# Mutating a minibinder against a VOC family protein

The target was a VOC family protein from Hyphomicrobiales.

Target sequence: MTTQTIFPHLCIQGAADAVEFYKKALGATEVMRVPHEDGKRLMHAAIDIDGAQVFIHDDFPEYAECRPDKFGPPTRIGKTSVTVHINVKNCDAAFKRAKDAGAETVMEPHDAFWGDRYAQVVDPFGHSWSFAHTPAKTS

Starting minibinder sequence: MKFEDFLKEMKKYRPFNFEKNAYSLVKFVEDGEVKREGHVFVEKGYIIITFFGRDYIFKRAEFAARFIYLFAKANDLEVVLEELN

Predicted starting complex, target first:
Amino acid sequence: MTTQTIFPHLCIQGAADAVEFYKKALGATEVMRVPHEDGKRLMHAAIDIDGAQVFIHDDFPEYAECRPDKFGPPTRIGKTSVTVHINVKNCDAAFKRAKDAGAETVMEPHDAFWGDRYAQVVDPFGHSWSFAHTPAKTS
Amino acid sequence: MKFEDFLKEMKKYRPFNFEKNAYSLVKFVEDGEVKREGHVFVEKGYIIITFFGRDYIFKRAEFAARFIYLFAKANDLEVVLEELN
């Protein structure tokens, strides 16, 4: 029995669009969303990917309390240093699904030196995702 | 419980009336056990909820209440507020 204690908490410009993208790209289901008073941005959203939740919120640089000097979405700050890794049943299929939905390739599916089939993409919002599975040994 | 009734309940607590120095815990409970806890308080005319390690900032009480309501419903939890000032 495992309770999730680590949650990716992604800042995204266009969080509502990102939730729809993750449904298509990653097979996510939407757990909840909380709209911001401006009628456009999301104050908070949660998605579920294979039983693990990921949190999402829009960028609110106009509020000093949100510390835009310390963090923000990749599209404002330029890059991300975090890759969210997903163990999947089939790396090539997961990669193709993400690509077909609009993600960019970082690493094509390949046989990694540690024994997994591995791939990596960047989504249209600048966040990085990787996929892997452990192939069955045939010999 | 419908959201309109929930909002009326939340407005019994000082943070949801924008009272200066108001501070409350918000507890999400299942079967008598607190599963998650946040803070709700007033600062510079905003209601601020500190939850998931982040400050969520609201100009209107109904949006602050809706955040709490939707989280509780999505996780099948009851809400308990505890004023601490």
């Amino acid at each position: 029995m495992t309770t999730q204690t680590i949650f990716p908490h992604l800042c995204i410009q266009g969080a509502a669009d990102a939730v729809e993208f993750y449904k298509k790209a990653l097979g996510a289901t939407e757990v909840m969303r909380v709209p911001h008073e401006d009628g456009k941005r999301l104050m908070h959203a949660a998605i579920d990917i294979d039983g693990a939740q990921v949190f999402i919120h829009d960028d609110f640089p106009e509020y000093a309390e949100c510390r835009p000097d310390k963090f923000g979405p990749p599209t404002r700050i330029g890059k991300t240093s975090v890759t969210v890794h997903i163990n999947v049943k089939n790396c090539d299929a997961a990669f193709k699904r993400a690509k077909d939905a609009g993600a960019e390739t970082v690493m094509e599916p390949h046989d990694a030196f540690w024994g997994d089939r591995y791939a990596q993409v960047v989504d249209p919002f600048g966040h990085s995702w990787s996929f892997a599975h452990t192939p069955a040994k045939t010999s | 419980m419908k959201f309109e009734d929930f909002l009326k309940e939340m407005k019994k607590y000082r943070p949801f009336n924008f009272e200066k120095n108001a501070y409350s815990l918000v507890k999400f409970v299942e079967d008598g056990e607190v599963k998650r806890e946040g803070h709700v308080f007033v600062e510079k005319g905003y209601i601020i909820i500190t939850f998931f390690g982040r400050d969520y900032i609201f100009k209107r009480a109904e949006f602050a209440a809706r955040f709490i309501y939707l989280f509780a419903k999505a996780n099948d939890l009851e809400v308990v507020l505890e004023e601490l000032n």

All structures and outcomes described here came from computational predictions, not from measurements.

## Round 1

Three mutations entered the starting binder: I to A at position 57, F to D at position 67 and F to Y at position 71. The variant was predicted to bind far worse.

Binder I57, on strand 4, had rested against target Y63 and E65. On helix 2, F67 had covered target V34 and H44, and F71 had met target M32. The variant could not be placed reliably. Shrinking one hydrophobic side chain and replacing another with a charge probably undermined the packing. The starting design remained the template.

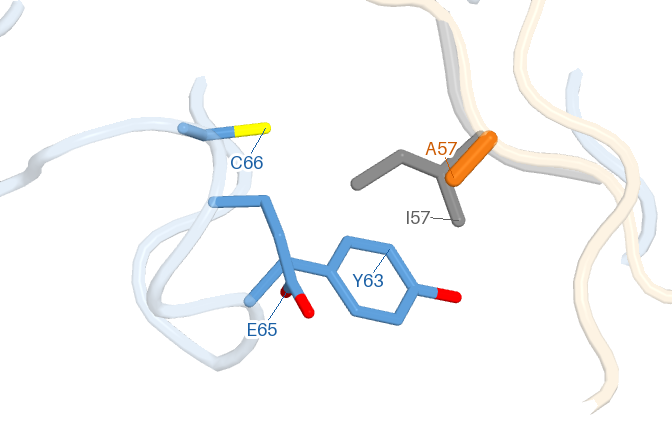
I to A at position 57, overlaid on the template's pose near target Y63, E65 and C66, with the old side chain gray, the new one orange and target residues blue. These views use one predicted model apiece and draw its polar contacts as dashes; the text goes by what most predictions agree on, which may be fewer bonds.

## Round 2

Combining I to L at position 57, F to Q at position 58 and A to Q at position 74 gave a large predicted loss.

Binder F58 and A74 had each touched a target methionine, M43 and M32 respectively, while I57 lay against target Y63 and E65. No dependable complex emerged. Polar glutamine may have been a poor partner for methionine, although the altered branching at position 57 could also have mattered.

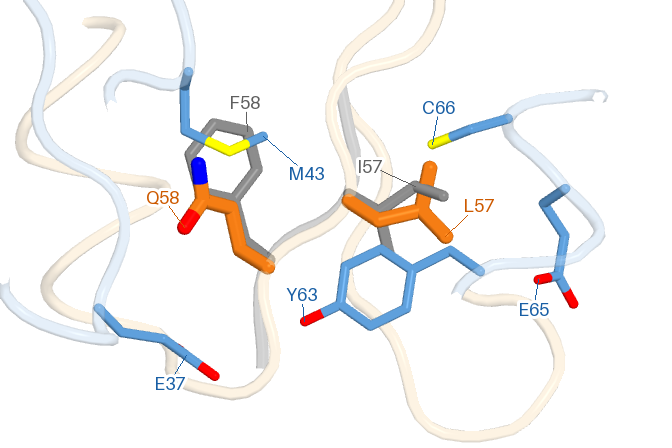
I to L at position 57 and F to Q at position 58, with target M43, Y63 and E65.

## Round 3

The mutations were K to R at position 44, R to P at position 60 and A to V at position 74. Predicted binding was much weaker.

Binder K44 had only grazed target E65, but loop residue R60 had leaned on target E37 and hydrogen-bonded to it through the backbone. Proline restricts the backbone and lacks an amide hydrogen, so it may have disturbed this loop, while valine may have crowded target M32. The variant's placement was too uncertain to check either idea.

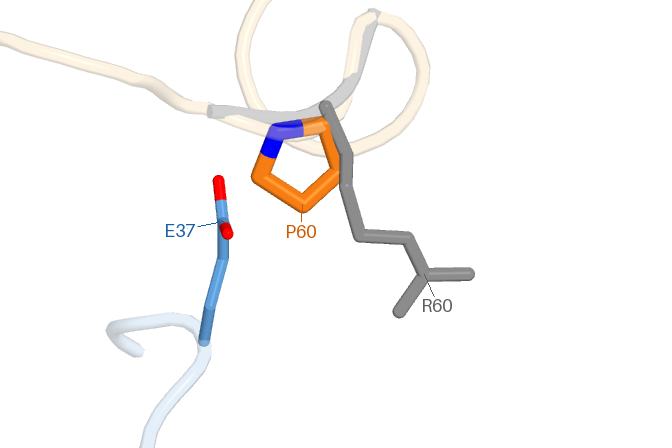
R to P at position 60, overlaid on the template's pose beside target E37.

## Round 4

With Y to I at position 56, R to K at position 60 and F to L at position 71, the modelled interface deteriorated sharply.

Binder Y56, on strand 4, had lain against target M43 and H44 and hydrogen-bonded to the histidine. An isoleucine side chain cannot form such a bond, and leucine at position 71 offered less surface to target M32. Either might explain why no convincing binding arrangement was found.

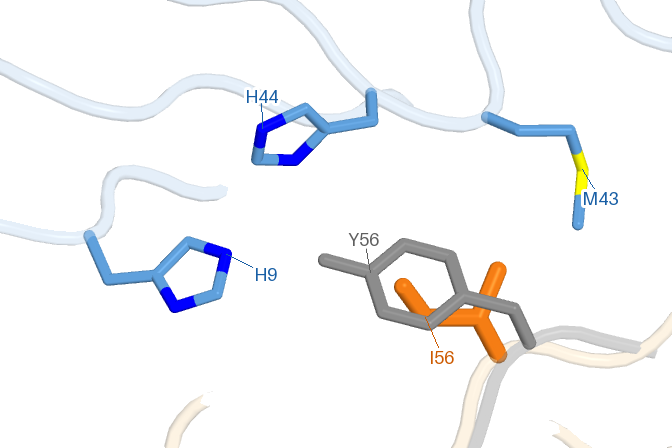
Y to I at position 56, with target H9, M43 and H44.

## Round 5

This round paired E to D at position 43 with F to I at position 67. The pair was predicted to be harmful.

Binder E43, on strand 2, had no consistent target partner, whereas F67 had covered target V34 and H44. Isoleucine branches close to the backbone and may have fitted this helical site poorly, but the model left the variant's position unresolved.

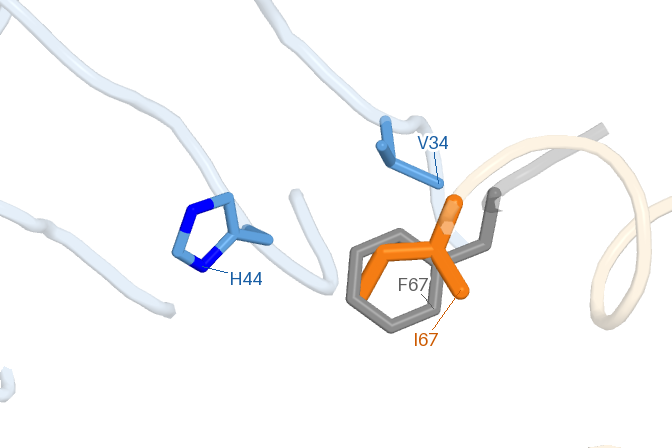
F to I at position 67, facing target V34 and H44.

## Round 6

Two neighbours on strand 4 changed, I to Y at position 57 and F to Y at position 58. A large predicted loss followed.

The original side chains had met target Y63 and E65, and target M43, respectively. The variant had no trustworthy pose. Extra bulk at position 57, or a hydroxyl pressed against the target methionine, may have spoiled a close fit.

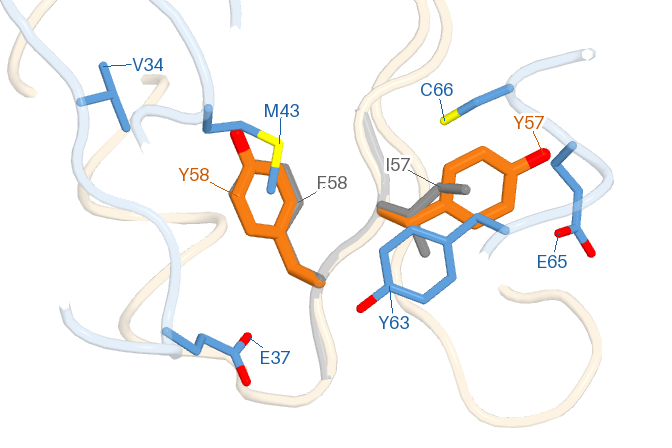
I to Y at position 57 and F to Y at position 58, overlaid on the template's pose near target M43, Y63 and E65.

## Round 7

A variant carrying R to H at position 36, E to Y at position 43 and I to A at position 57 was predicted to bind much worse.

On binder strand 2, R36 had merely brushed target F7, and E43 had made no lasting contact. That left the trimming of I57, which had reached target Y63 and E65, as the likeliest cause, though it was not tested alone and the new contacts could not be determined.

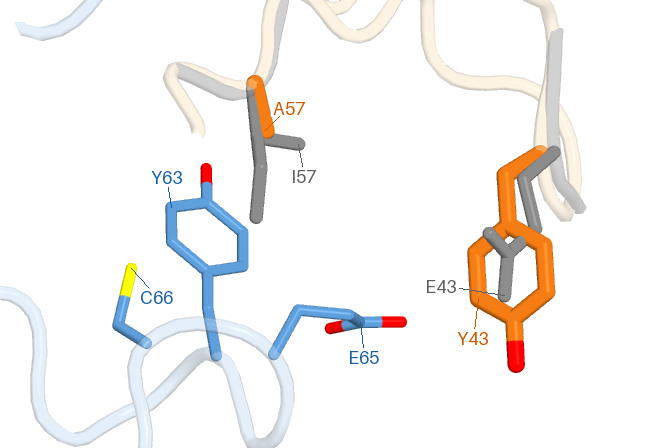
I to A at position 57 and E to Y at position 43, overlaid on the template's pose near target Y63, E65 and C66.

## Round 8

Two loop mutations came next, F to I at position 52 and K to Y at position 59. Together they were predicted to be very harmful.

Binder F52 had sat against target F55, and K59 had made a backbone hydrogen bond to target E37. The variant found no well-defined place on the target. Since tyrosine could in principle keep a backbone bond, losing the contact between two aromatic rings seemed the more plausible explanation.

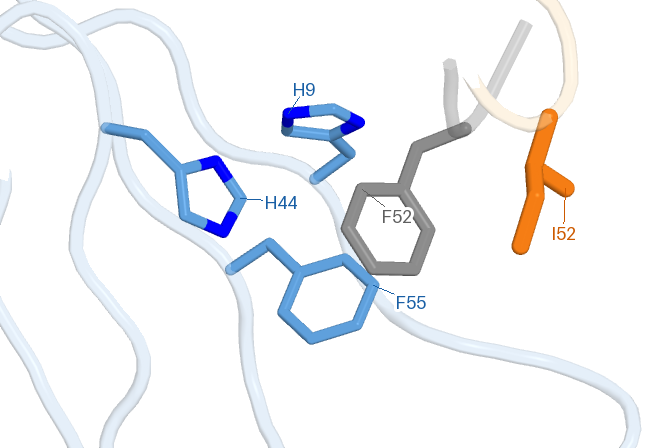
F to I at position 52, overlaid on the template's pose near target H9, H44 and F55.

## Round 9

After E to S at position 43 and F to H at position 52, predicted binding was weaker.

Only binder F52 had held a steady contact, with target F55. Histidine preserved a ring, but a smaller and more polar one that perhaps suited this hydrophobic partner less well. The complex was again uncertain, and the starting design was still the template.

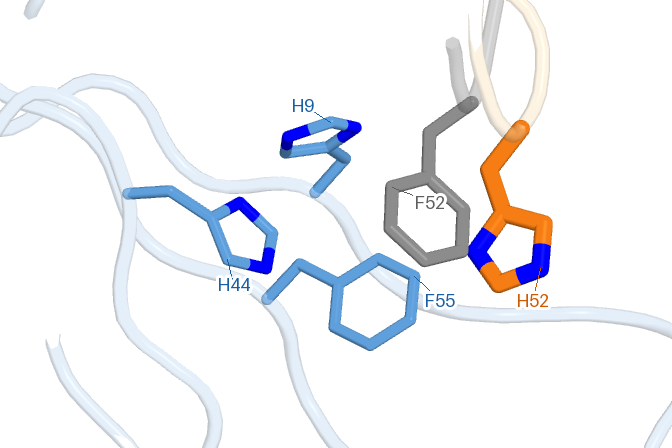
F to H at position 52, with target H9, H44 and F55.

## Round 10

The mutations were R to Y at position 54, F to L at position 67 and V to K at position 80. The variant was predicted to bind better and became the template.

On binder strand 4, Y54 kept the arginine's contacts with target H9 and H57, including a hydrogen bond to H57. Binder L67 still covered target V34 and H44, and K80, on strand 5, had no regular partner. Elsewhere, binder F52 gained a contact with target F7. A rigid ring may have suited the target histidines better than a flexible, charged chain, but the gain belonged to all three mutations as a set.

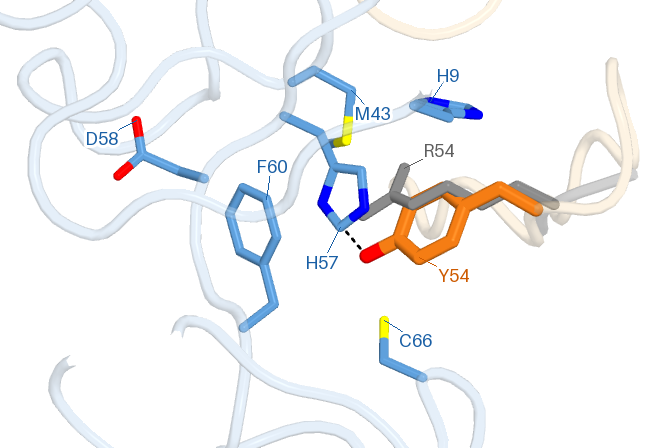
R to Y at position 54, with target H9, H57 and their neighbours.

## Round 11

The new template received F to L at position 51, F to D at position 63 and R to K at position 66. The modelled interface deteriorated.

Binder F63, on helix 2, had spread across target P35, H36 and E37. Aspartate gave up that packing and put a negative charge near target E37, probably causing repulsion. Binder positions 51 and 66 lost their faint contacts. Binder K59 gained a salt bridge to target E37, but both K59 and R60 lost their backbone bonds to it, and F52 parted from target F7.

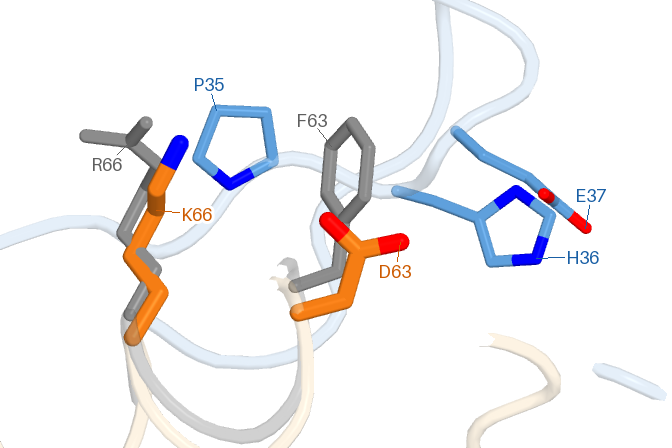
F to D at position 63 and R to K at position 66, beside target P35, H36 and E37.

## Round 12

Introducing R to Y at position 60 and F to Y at position 63 made predicted binding far weaker.

Both original residues had touched target E37, with binder F63 also reaching target P35 and H36. Two tyrosines may have crowded this stretch of the target, but without a reliable model of the complex, their effects could not be separated.

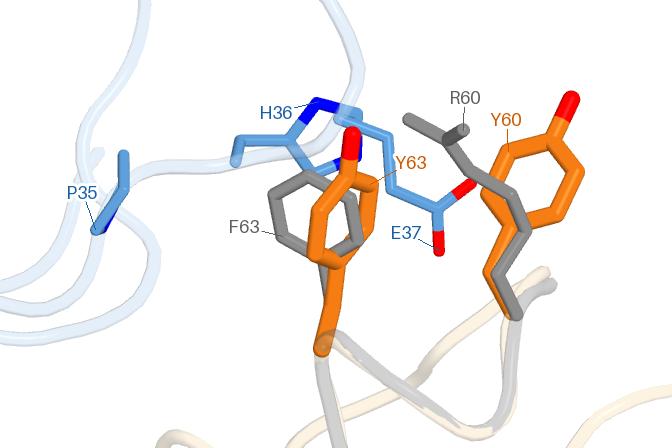
F to Y at position 63 and R to Y at position 60, overlaid on the template's pose near target P35, H36 and E37.

## Round 13

Helix 2 took two mutations, F to N at position 63 and L to F at position 70. The result was a predicted loss.

Binder N63 traded broad packing for a hydrogen bond to target E37. Position 70 switched from target V34 to M32, and binder F71 and A74 lost that methionine, perhaps displaced by the new ring. Further away, binder Y54 reached target C66, while Y46 lost touch with target Y63.

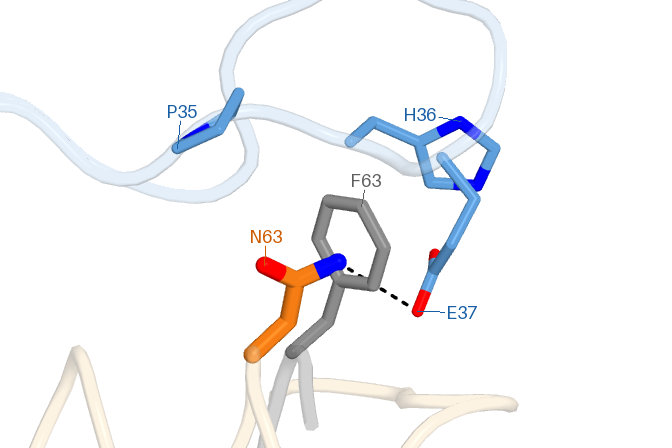
F to N at position 63, with target P35, H36 and E37.

## Round 14

This round combined Y to R at position 54, F to I at position 63 and F to Y at position 71. The variant was predicted to bind far worse.

It returned arginine to the site facing target H9 and H57, removed the ring beside target P35, H36 and E37, and added a hydroxyl near target M32. No credible pose resulted. Arginine had made the same histidine contacts in the starting design, so the helix mutations probably contributed.

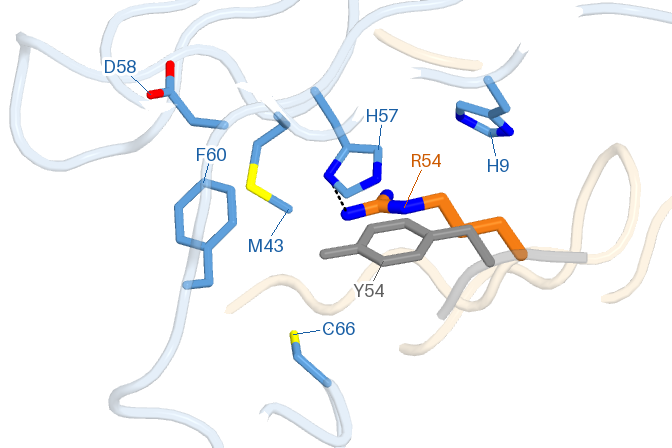
Y to R at position 54, with target H9, H57 and surrounding residues.

## Round 15

With F to Q at position 18, F to V at position 41 and R to S at position 60, the modelled interface improved. All three were carried into the template.

Binder positions 18 and 41 had no persistent target contacts before or after. S60 stopped leaning on target E37 but kept the backbone hydrogen bond, suggesting that a long side chain was dispensable. Binder Y46 gained packing against target C66, and R66 against target P35. Target E65 lost an unfavorable closeness to binder E43, but also a salt bridge with binder K44 and contact with I57. These mixed shifts did not clearly explain the gain.

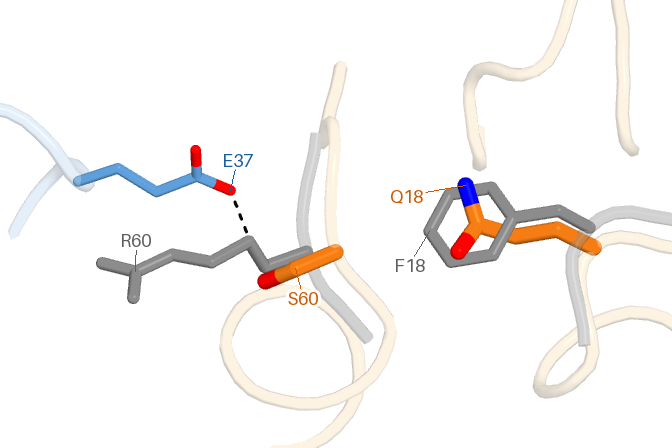
R to S at position 60 and F to Q at position 18, with target E37.

## Round 16

Next came E to S at position 43, L to H at position 67 and L to I at position 70. They were predicted to be harmful.

In this template, binder E43 formed a salt bridge with target R67, which serine lost. Binder H67 still met target V34 and H44, though with a more polar surface, and I70 touched target M32 as well as V34. Binder I57 and K59 gained contacts while Y46 and R66 lost them. The added packing apparently did not offset the missing charge pair and other changes.

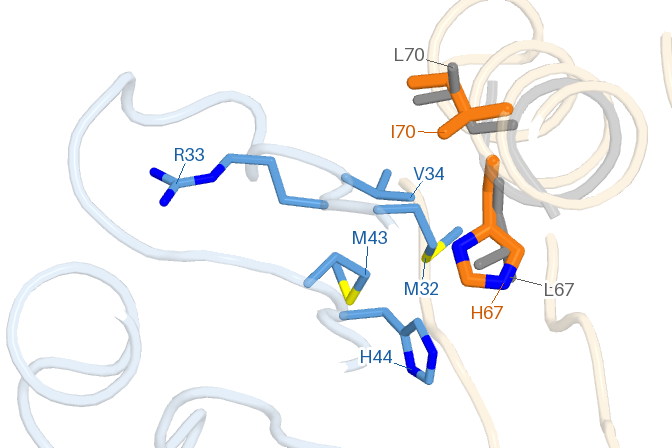
L to I at position 70 and L to H at position 67, with target M32, V34 and H44.

## Round 17

The set of Y to R at position 46, I to H at position 57 and R to K at position 66 produced a large predicted loss.

Binder Y46, on strand 3, had lain against target C66, and I57 against target Y63 and C66. Their replacements reached only target E65, the arginine very lightly. Binder K66 kept just a glancing contact with target P35. Replacing hydrophobic cover on the target helix with polar groups was a likely cause.

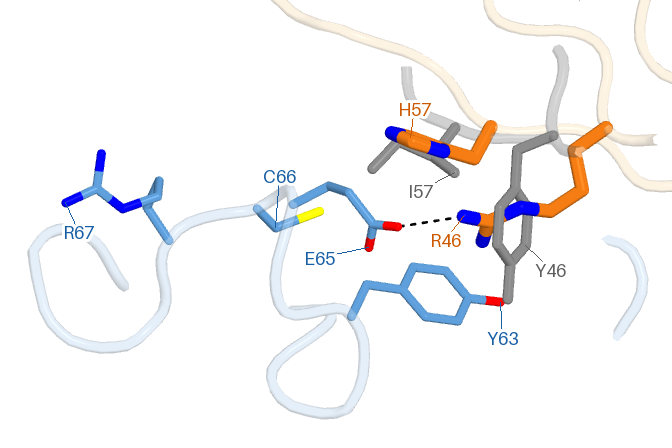
I to H at position 57 and Y to R at position 46, with target Y63, E65, C66 and R67.

## Round 18

This round paired T to E at position 50 with F to Y at position 63. Predicted binding was stronger, and both mutations were kept.

On binder strand 3, T50 had lacked a stable partner, whereas the longer, negatively charged E50 formed a salt bridge with target R67. Binder Y63 stayed against target E37 but lost H36, and binder F52 gained a backbone hydrogen bond to target H9. The salt bridge was a plausible source of the gain, though not isolated. Tyrosine at position 63 had also appeared in round 12, so that loss may have reflected its companion mutation or the different template.

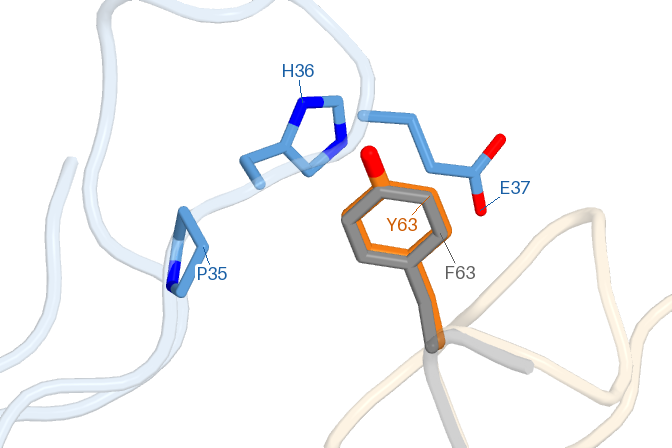
F to Y at position 63, beside target P35, H36 and E37.

## The best design and what the predictions favored

The design from round 18 was the best overall and was predicted to bind far better than the starting binder. It carried the mutations from rounds 10, 15 and 18.

Final sequence: MKFEDFLKEMKKYRPFNQEKNAYSLVKFVEDGEVKREGHVVVEKGYIIIEFFGYDYIFKSAEYAARLIYLFAKANDLEVKLEELN

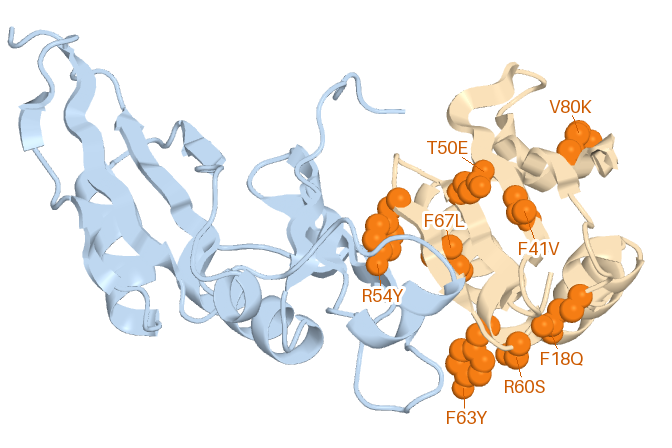
The whole final complex, with the target pale blue, the binder pale orange and side chains that differ from the start as orange spheres.

The predictions favored an aromatic and hydrophobic core on and beside binder strand 4. F52 met target F7 and F55, Y54 and Y56 combined packing with hydrogen bonds to target histidines, and F58 covered target M43. Binder I57, supported by Y46 and I48, covered the patch formed by target Y63, C66 and R67. Every variant that replaced I57 suffered a large predicted loss, although each carried other mutations too.

On binder helix 2, the predictions favored nonpolar side chains: leucines at positions 67 and 70 against target V34, and phenylalanine at 71 and a small alanine at 74 against target M32. Beside target E37, they favored an aromatic ring at binder position 63 and accepted serine at 60. Negative charge was best placed around target R67, which formed salt bridges with binder E43, E50 and D55.

Because mutations always came in groups, the warnings were inferences. The predictions argued against acidic residues at binder positions 63 and 67, polar replacements in the hydrophobic core, proline or tyrosine at position 60, and extra bulk facing target M32.